Biochemist: The target is a bacterial YkgJ family cysteine cluster protein: MTTPKTNTPKRLQFPGDERRNPWLPLLLEAYYWGDKGVYEGIKRRLKRGEKLACKKGCSSCCHTHSTIPVYPLEVVGIYWFADQKIHGEIRKKLSAKLLSHTSKGPCPFLIDGACSIHPMRPLACRHFNVFNKPCAEGEDPFFTRRRDVLTPIESYKEKALMKMLPFHGIKDKKIAKDTVRSGIINQQVKNLLEIDWKNLGIRLSLSVKLK

The starting minibinder is: MTEEEFAKIFEKAGKKAMKGVDGEVFESLRKALIESSSEAMRRAPRFQTLFASKESLEELRREQ

This is the structural model for those sequences.
Amino acid sequence: MTTPKTNTPKRLQFPGDERRNPWLPLLLEAYYWGDKGVYEGIKRRLKRGEKLACKKGCSSCCHTHSTIPVYPLEVVGIYWFADQKIHGEIRKKLSAKLLSHTSKGPCPFLIDGACSIHPMRPLACRHFNVFNKPCAEGEDPFFTRRRDVLTPIESYKEKALMKMLPFHGIKDKKIAKDTVRSGIINQQVKNLLEIDWKNLGIRLSLSVKLK
Amino acid sequence: MTEEEFAKIFEKAGKKAMKGVDGEVFESLRKALIESSSEAMRRAPRFQTLFASKESLEELRREQ
């Protein structure tokens, strides 16, 4: 169950999986801090009289964005979620789409008008919110009306990124903060659309998970 | 920390962190991450405006 963006975000939990996969709590904490920043940012814009245009079920950005930044731990989360939590017909459709994916949109994880990896969607997708007017067909408001696009609250963005750094062996808070602020962490940022998803597609085609 | 030192730390820590993940999935993920370019993404206007820290943007401007 997704939390509406106007409600206080909750930290997503996968208790058994978190015990088996020490990287997963790191990612879930990062997403929790990212979601808190988004919540606070939206709340501030609403208090100023703006209205949130992004609604449940909207897939406009999945069609129009040519750059979707992901950090390595987020890619691990996507692989894990797709492999372990997506079953049945959606798994088959996702497999086919990943196998045919090129380096351009639409996002290969968009299935039947919805993000198939929604619980593990990247920070970039969590943060992208548009106010006042819905996106027009083919419109990317970042370029056409930047003022209507949510700007990240720096402290929350920083904490979200820092939570992923133990995955890279960086456990000291001071070093982690410096790694984020200097931009060194960004040496590892990738474009989701340019990642080679073919092997994940093959893996999804080889088995159907029953639940 | 240099880019090279960071890459070595990532490789080592990633292997440890990923041991609960199927070996085939891990190798596929590792290859995809190594082969993807970070430079174009770091320069993308959306990334610089929404994700890069203010300090890192100031550093980038001084280098240009």

All structures and outcomes here come from computation rather than experiment.

Binder S28 hydrogen-bonds to target Y79 and N199. Is S28L predicted to help or hurt?

Structural biologist: Neither, so the parent, our best design so far, stays. Leucine loses both bonds but still rests against N199, suggesting they contribute little.

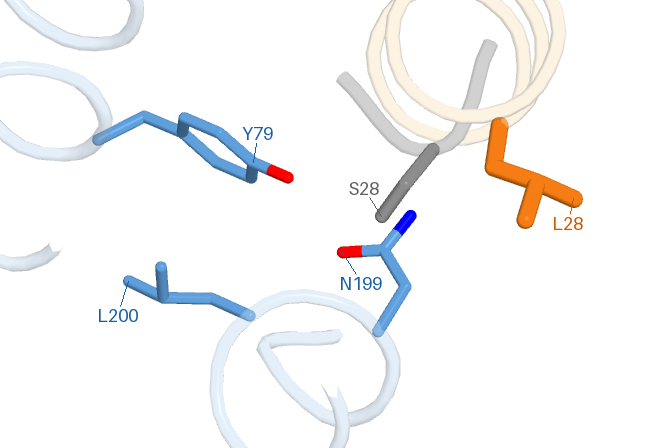
S28L near target Y79, N199 and L200, with the old side chain gray, the new orange and target residues blue. Only one of the repeated predictions is pictured each time, with dashes for its possible hydrogen bonds; a bond that most other predictions lack is treated as absent in the text.

Biochemist: Binder A13 grazes target F167, M41 contacts T67, P69 and V189 through N191, and T49 touches F142. With A13W, M41V and T49F, would predicted binding strengthen?

Structural biologist: Yes, and this becomes the parent. W13 meets target H168 and G169, V41 loses only T67, and F49 spreads across F142, R146 and V149 through P152. That broader packing may explain the gain, though no substitution is isolated.

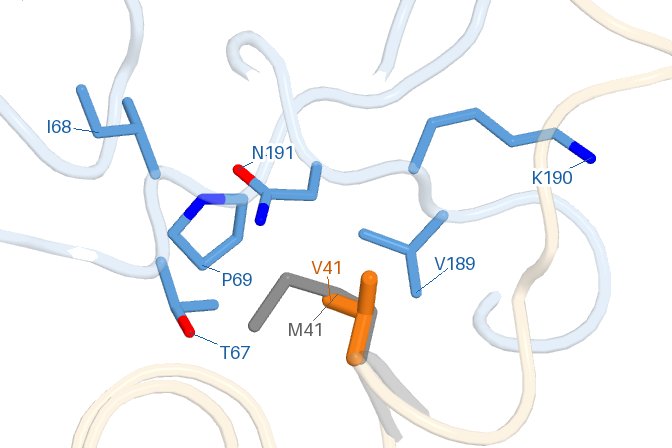
M41V beside target T67, P69 and V189 through N191.

Biochemist: Binder L33, in helix 2, sits against target P72 and V75. Can L33Q out-bind the parent in the predictions?

Structural biologist: No, it falls short. Glutamine keeps P72 and a backbone hydrogen bond to target K190 but loses V75. A polar amide probably suits this greasy patch poorly.

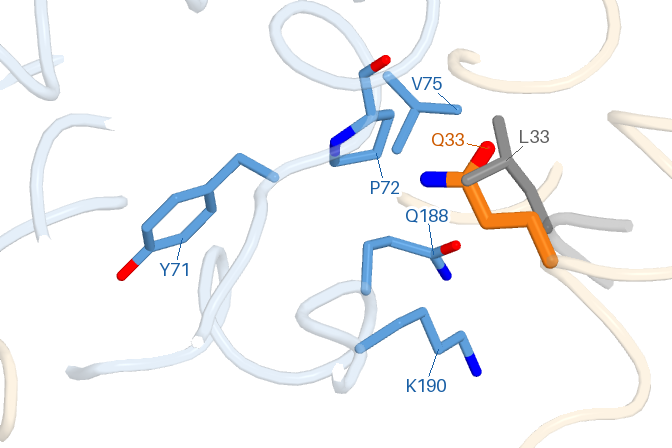
L33Q with target P72, V75 and K190.

Biochemist: Binder V41, in helix 3, touches target P69 and V189 through N191. Which way, if any, would V41A move computed binding?

Structural biologist: It stays put, and valine remains. Alanine gives up P69 but holds the rest, so bulk seems unnecessary here.

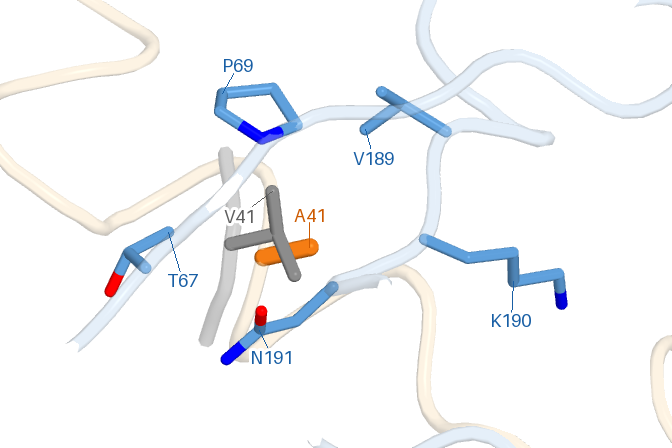
V41A facing target P69 and V189 through N191.

Biochemist: Binder T2 brushes target I184, F49 covers the F142 patch, and F51 contacts P69, Y71, L123, A124 and K157. I'm considering ordering T2W, F49Q and F51S together. Is expected binding better or worse?

Structural biologist: Far worse, so the parent stands. There is no reliable bound structure to inspect. Stripping two aromatic rings from helix 4 plausibly removes important packing, but I can't apportion blame.

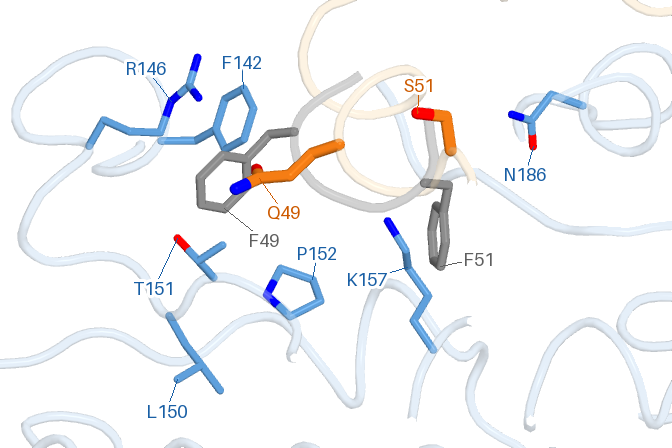
F49Q and F51S with target F142, R146, P152 and K157.

Biochemist: Binder F6, in helix 1, nestles among target L165, H168, I170, T179, I184, I185 and Q188. Is F6Y predicted to bind worse?

Structural biologist: No, about equally, and phenylalanine stays. Tyrosine retains I170, T179, I184 and Q188, so its ring apparently preserves enough packing.

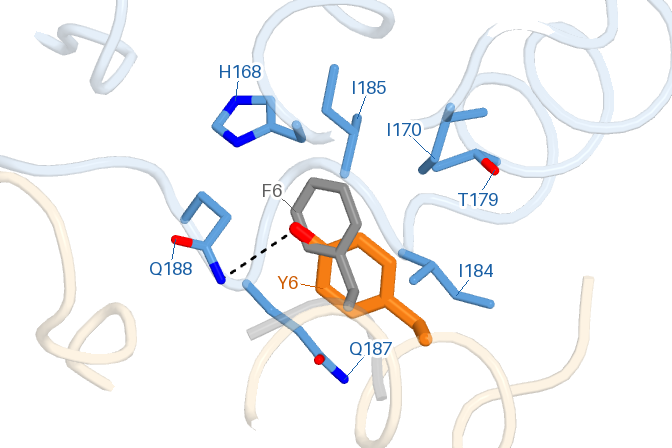
F6Y among target I170, T179, I184 and Q188.

Biochemist: Binder K16 has no stable partner, the backbone of S36 hydrogen-bonds to target K190, and E55 touches S182. Do K16E, S36E and E55K help or hurt modelled binding?

Structural biologist: Neither, so none is kept. E16 also lacks a partner, while E36 and K55 only skim target K190 and R181, respectively. Such loosely engaged charges probably matter little.

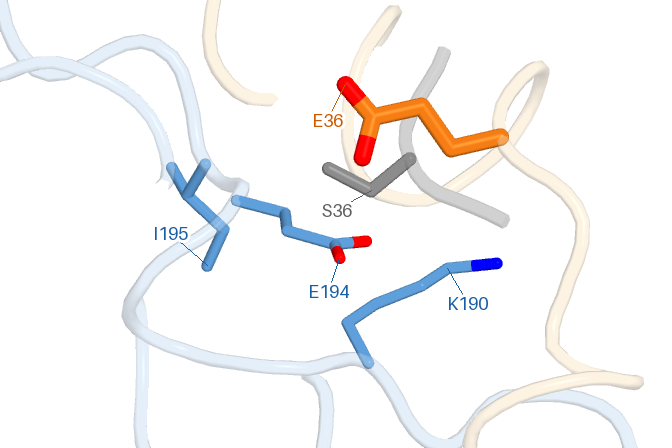
S36E near target K190, E194 and I195.

Biochemist: Binder W13 lies on target H168 and G169, A44 touches T67, and S56 grazes S182 and G183. Would W13A, A44T and S56E strengthen predicted binding?

Structural biologist: Yes, and all three carry forward. A13 keeps target H168, T44 keeps T67, and E56 packs against G183 and N186, hydrogen-bonding to the latter. Glutamate's reach may help and tryptophan looks dispensable, but their effects aren't separated.

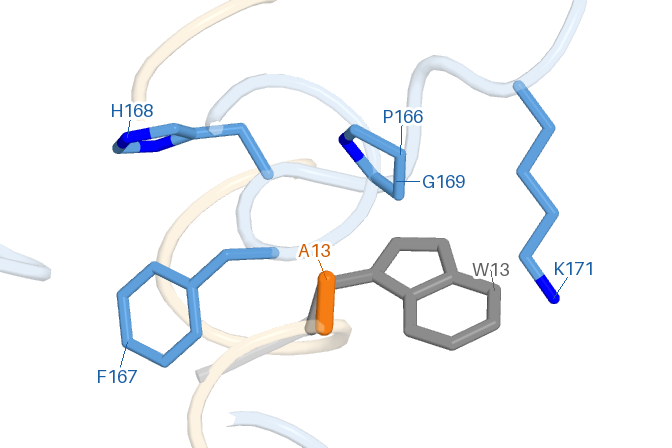
W13A beside target F167, H168 and G169.

Biochemist: Binder I9 contacts target H168 and G169, F49 spans the F142 patch, and E56 bonds to N186. Can a variant with I9S, F49T and E56L beat the parent's computed binding?

Structural biologist: No, it falls far short. S9 hydrogen-bonds to target H168, but T49 reaches only F142, and L56 cannot make the N186 bond. Lost packing and lost hydrogen bonding may both contribute.

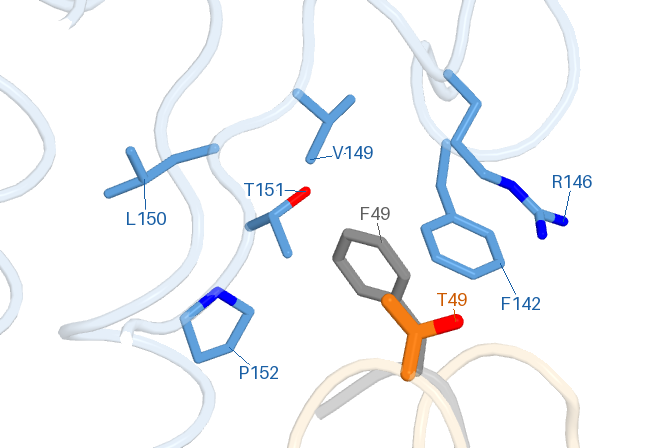
F49T against target F142, R146 and V149 through P152.

Biochemist: Binder F6 sits by target I170 and I184, V41 by V189 through N191, and F51 by Y71 and L123. In what direction would F6Q, V41Y and F51M move predicted binding?

Structural biologist: Sharply downward, so we keep the parent. The binder can't be placed with confidence. Losing two rings from hydrophobic sites, or crowding position 41, could be responsible.

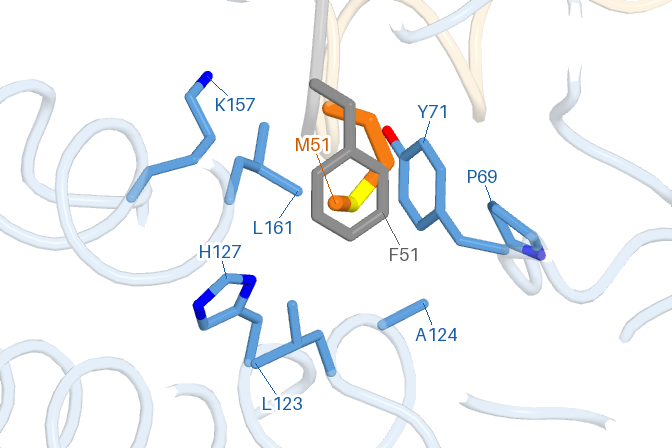
F51M among target P69, Y71, L123 and A124.

Biochemist: Binder M18 touches target V76 and F167, S36 holds K190, and F49 covers its patch. Before I order M18L, S36P and F49K, is expected binding better or worse?

Structural biologist: About the same, so this step leaves the parent unchanged. L18 and P36 largely disengage, but K49 lies along target F142 and hydrogen-bonds to T151 and the backbones of R146 and V149. Lysine's long chain and polar tip may stand in for the ring, though new backbone bonds elsewhere could also compensate.

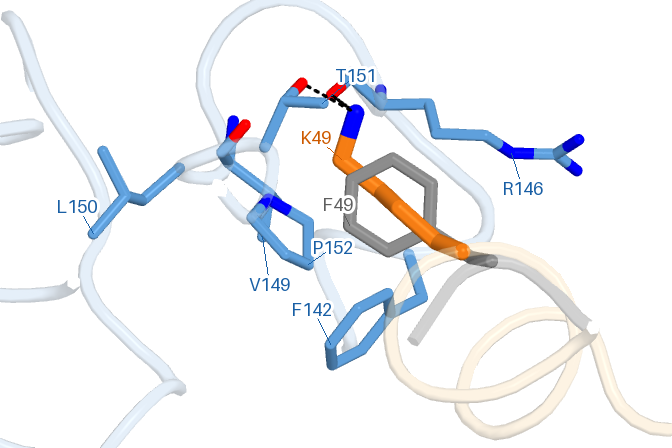
F49K with target F142, R146, V149 and T151.

Biochemist: Binder V41 rests on target V189, K190 and N191. Is V41D going to bind worse, by prediction?

Structural biologist: Yes, far worse, and valine stays. No trustworthy complex emerges. Burying a carboxylate probably costs too much, even near target K190, at a position that accepts methionine, valine and alanine.

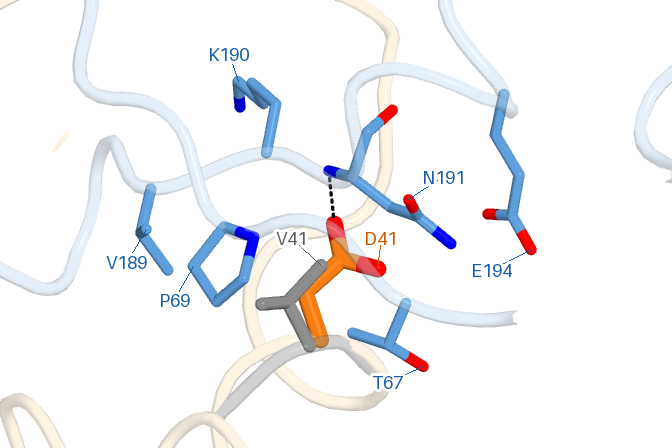
V41D beside target V189, K190 and N191.

Biochemist: Binder F6 contacts the target's I170 and I184 patch, V41 meets V189 through N191, and R42 touches N186, Q187 and V189. Do F6L, V41A and R42S help or hurt computed binding?

Structural biologist: They hurt and are dropped. L6 loses steady contact, S42 only brushes target N186 and V189, and A41 keeps its neighbors. Since V41A alone ties in an earlier parent, the other two substitutions are likelier causes.

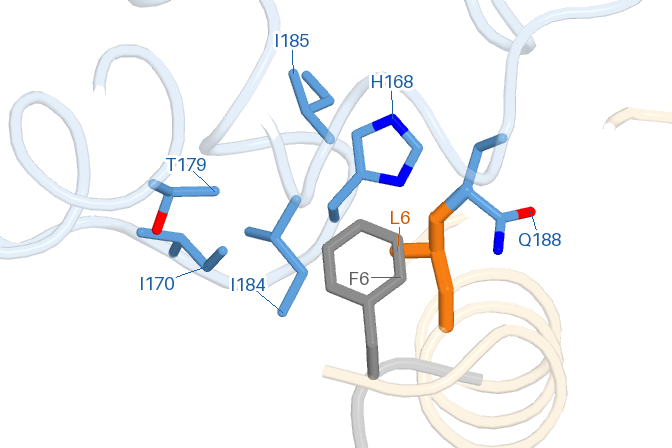
F6L among target H168, I170, I184 and Q188.

Biochemist: Binder V21, in a loop, hardly reaches target N21. With V21F, would modelled binding get stronger?

Structural biologist: No, it stays about the same, so valine remains. The ring meets target W80, D83 and Q84, and the contacts don't explain why that brings no gain.

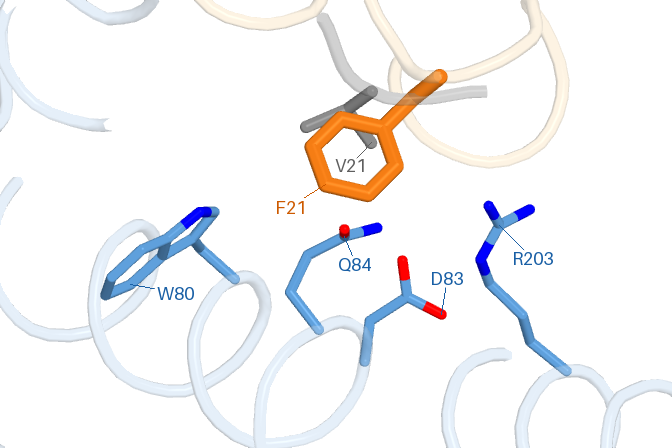
V21F near target W80, D83 and Q84, with the old binder overlaid on the new pose.

Biochemist: Binder G14, in helix 1, makes only glancing contact with target F167. Can G14F out-bind the parent in the predictions?

Structural biologist: Yes, by a wide margin, making it the new parent. F14 packs against target F167, and binder S36 gains a hydrogen bond to target K190. The ring probably fills space that glycine leaves empty, and replacing glycine may also steady the helix.

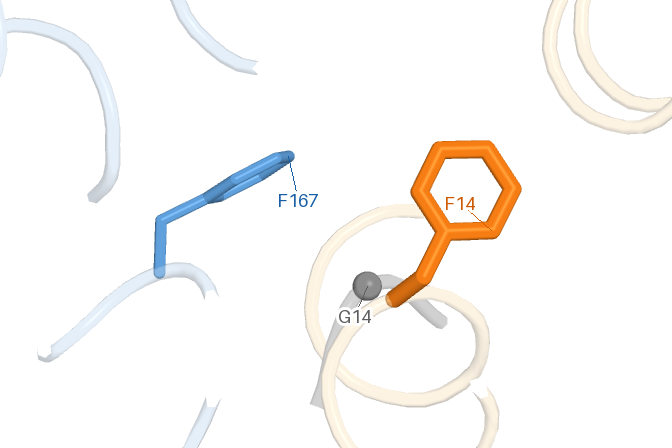
G14F beside target F167.

Biochemist: Which design ranks best overall?

Structural biologist: The one carrying G14F, M41V, A44T, T49F and S56E, which ranks far above the start and has a confidently predicted interface: MTEEEFAKIFEKAFKKAMKGVDGEVFESLRKALIESSSEAVRRTPRFQFLFASKEELEELRREQ

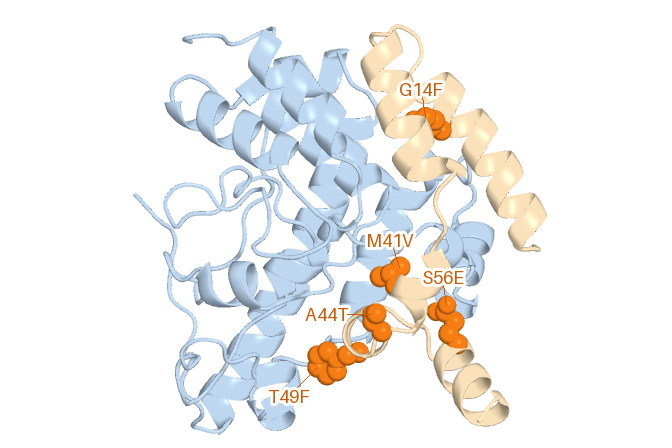
The final complex, with the target pale blue, the binder pale orange and side chains differing from the start as orange spheres.

Biochemist: So what does this target want from a binder?

Structural biologist: The predictions favor aromatic packing at separate patches. The clearest case is binder F14 against target F167. Nearby, position 6 takes phenylalanine or tyrosine against target I170 and I184. In helix 4, they favor F51 by target Y71 and L123, and a side chain at 49 long enough to reach beyond F142, either phenylalanine or possibly lysine. E56 bonding to target N186 also looks useful, though the evidence for 49, 51 and 56 comes from combined substitutions.

They also favor leucine at binder position 33, against target P72 and V75, and a modest nonpolar residue at 41, against V189 through N191. They disfavor glutamine at 33, aspartate at 41, and combinations that trade the aromatic rings for small side chains.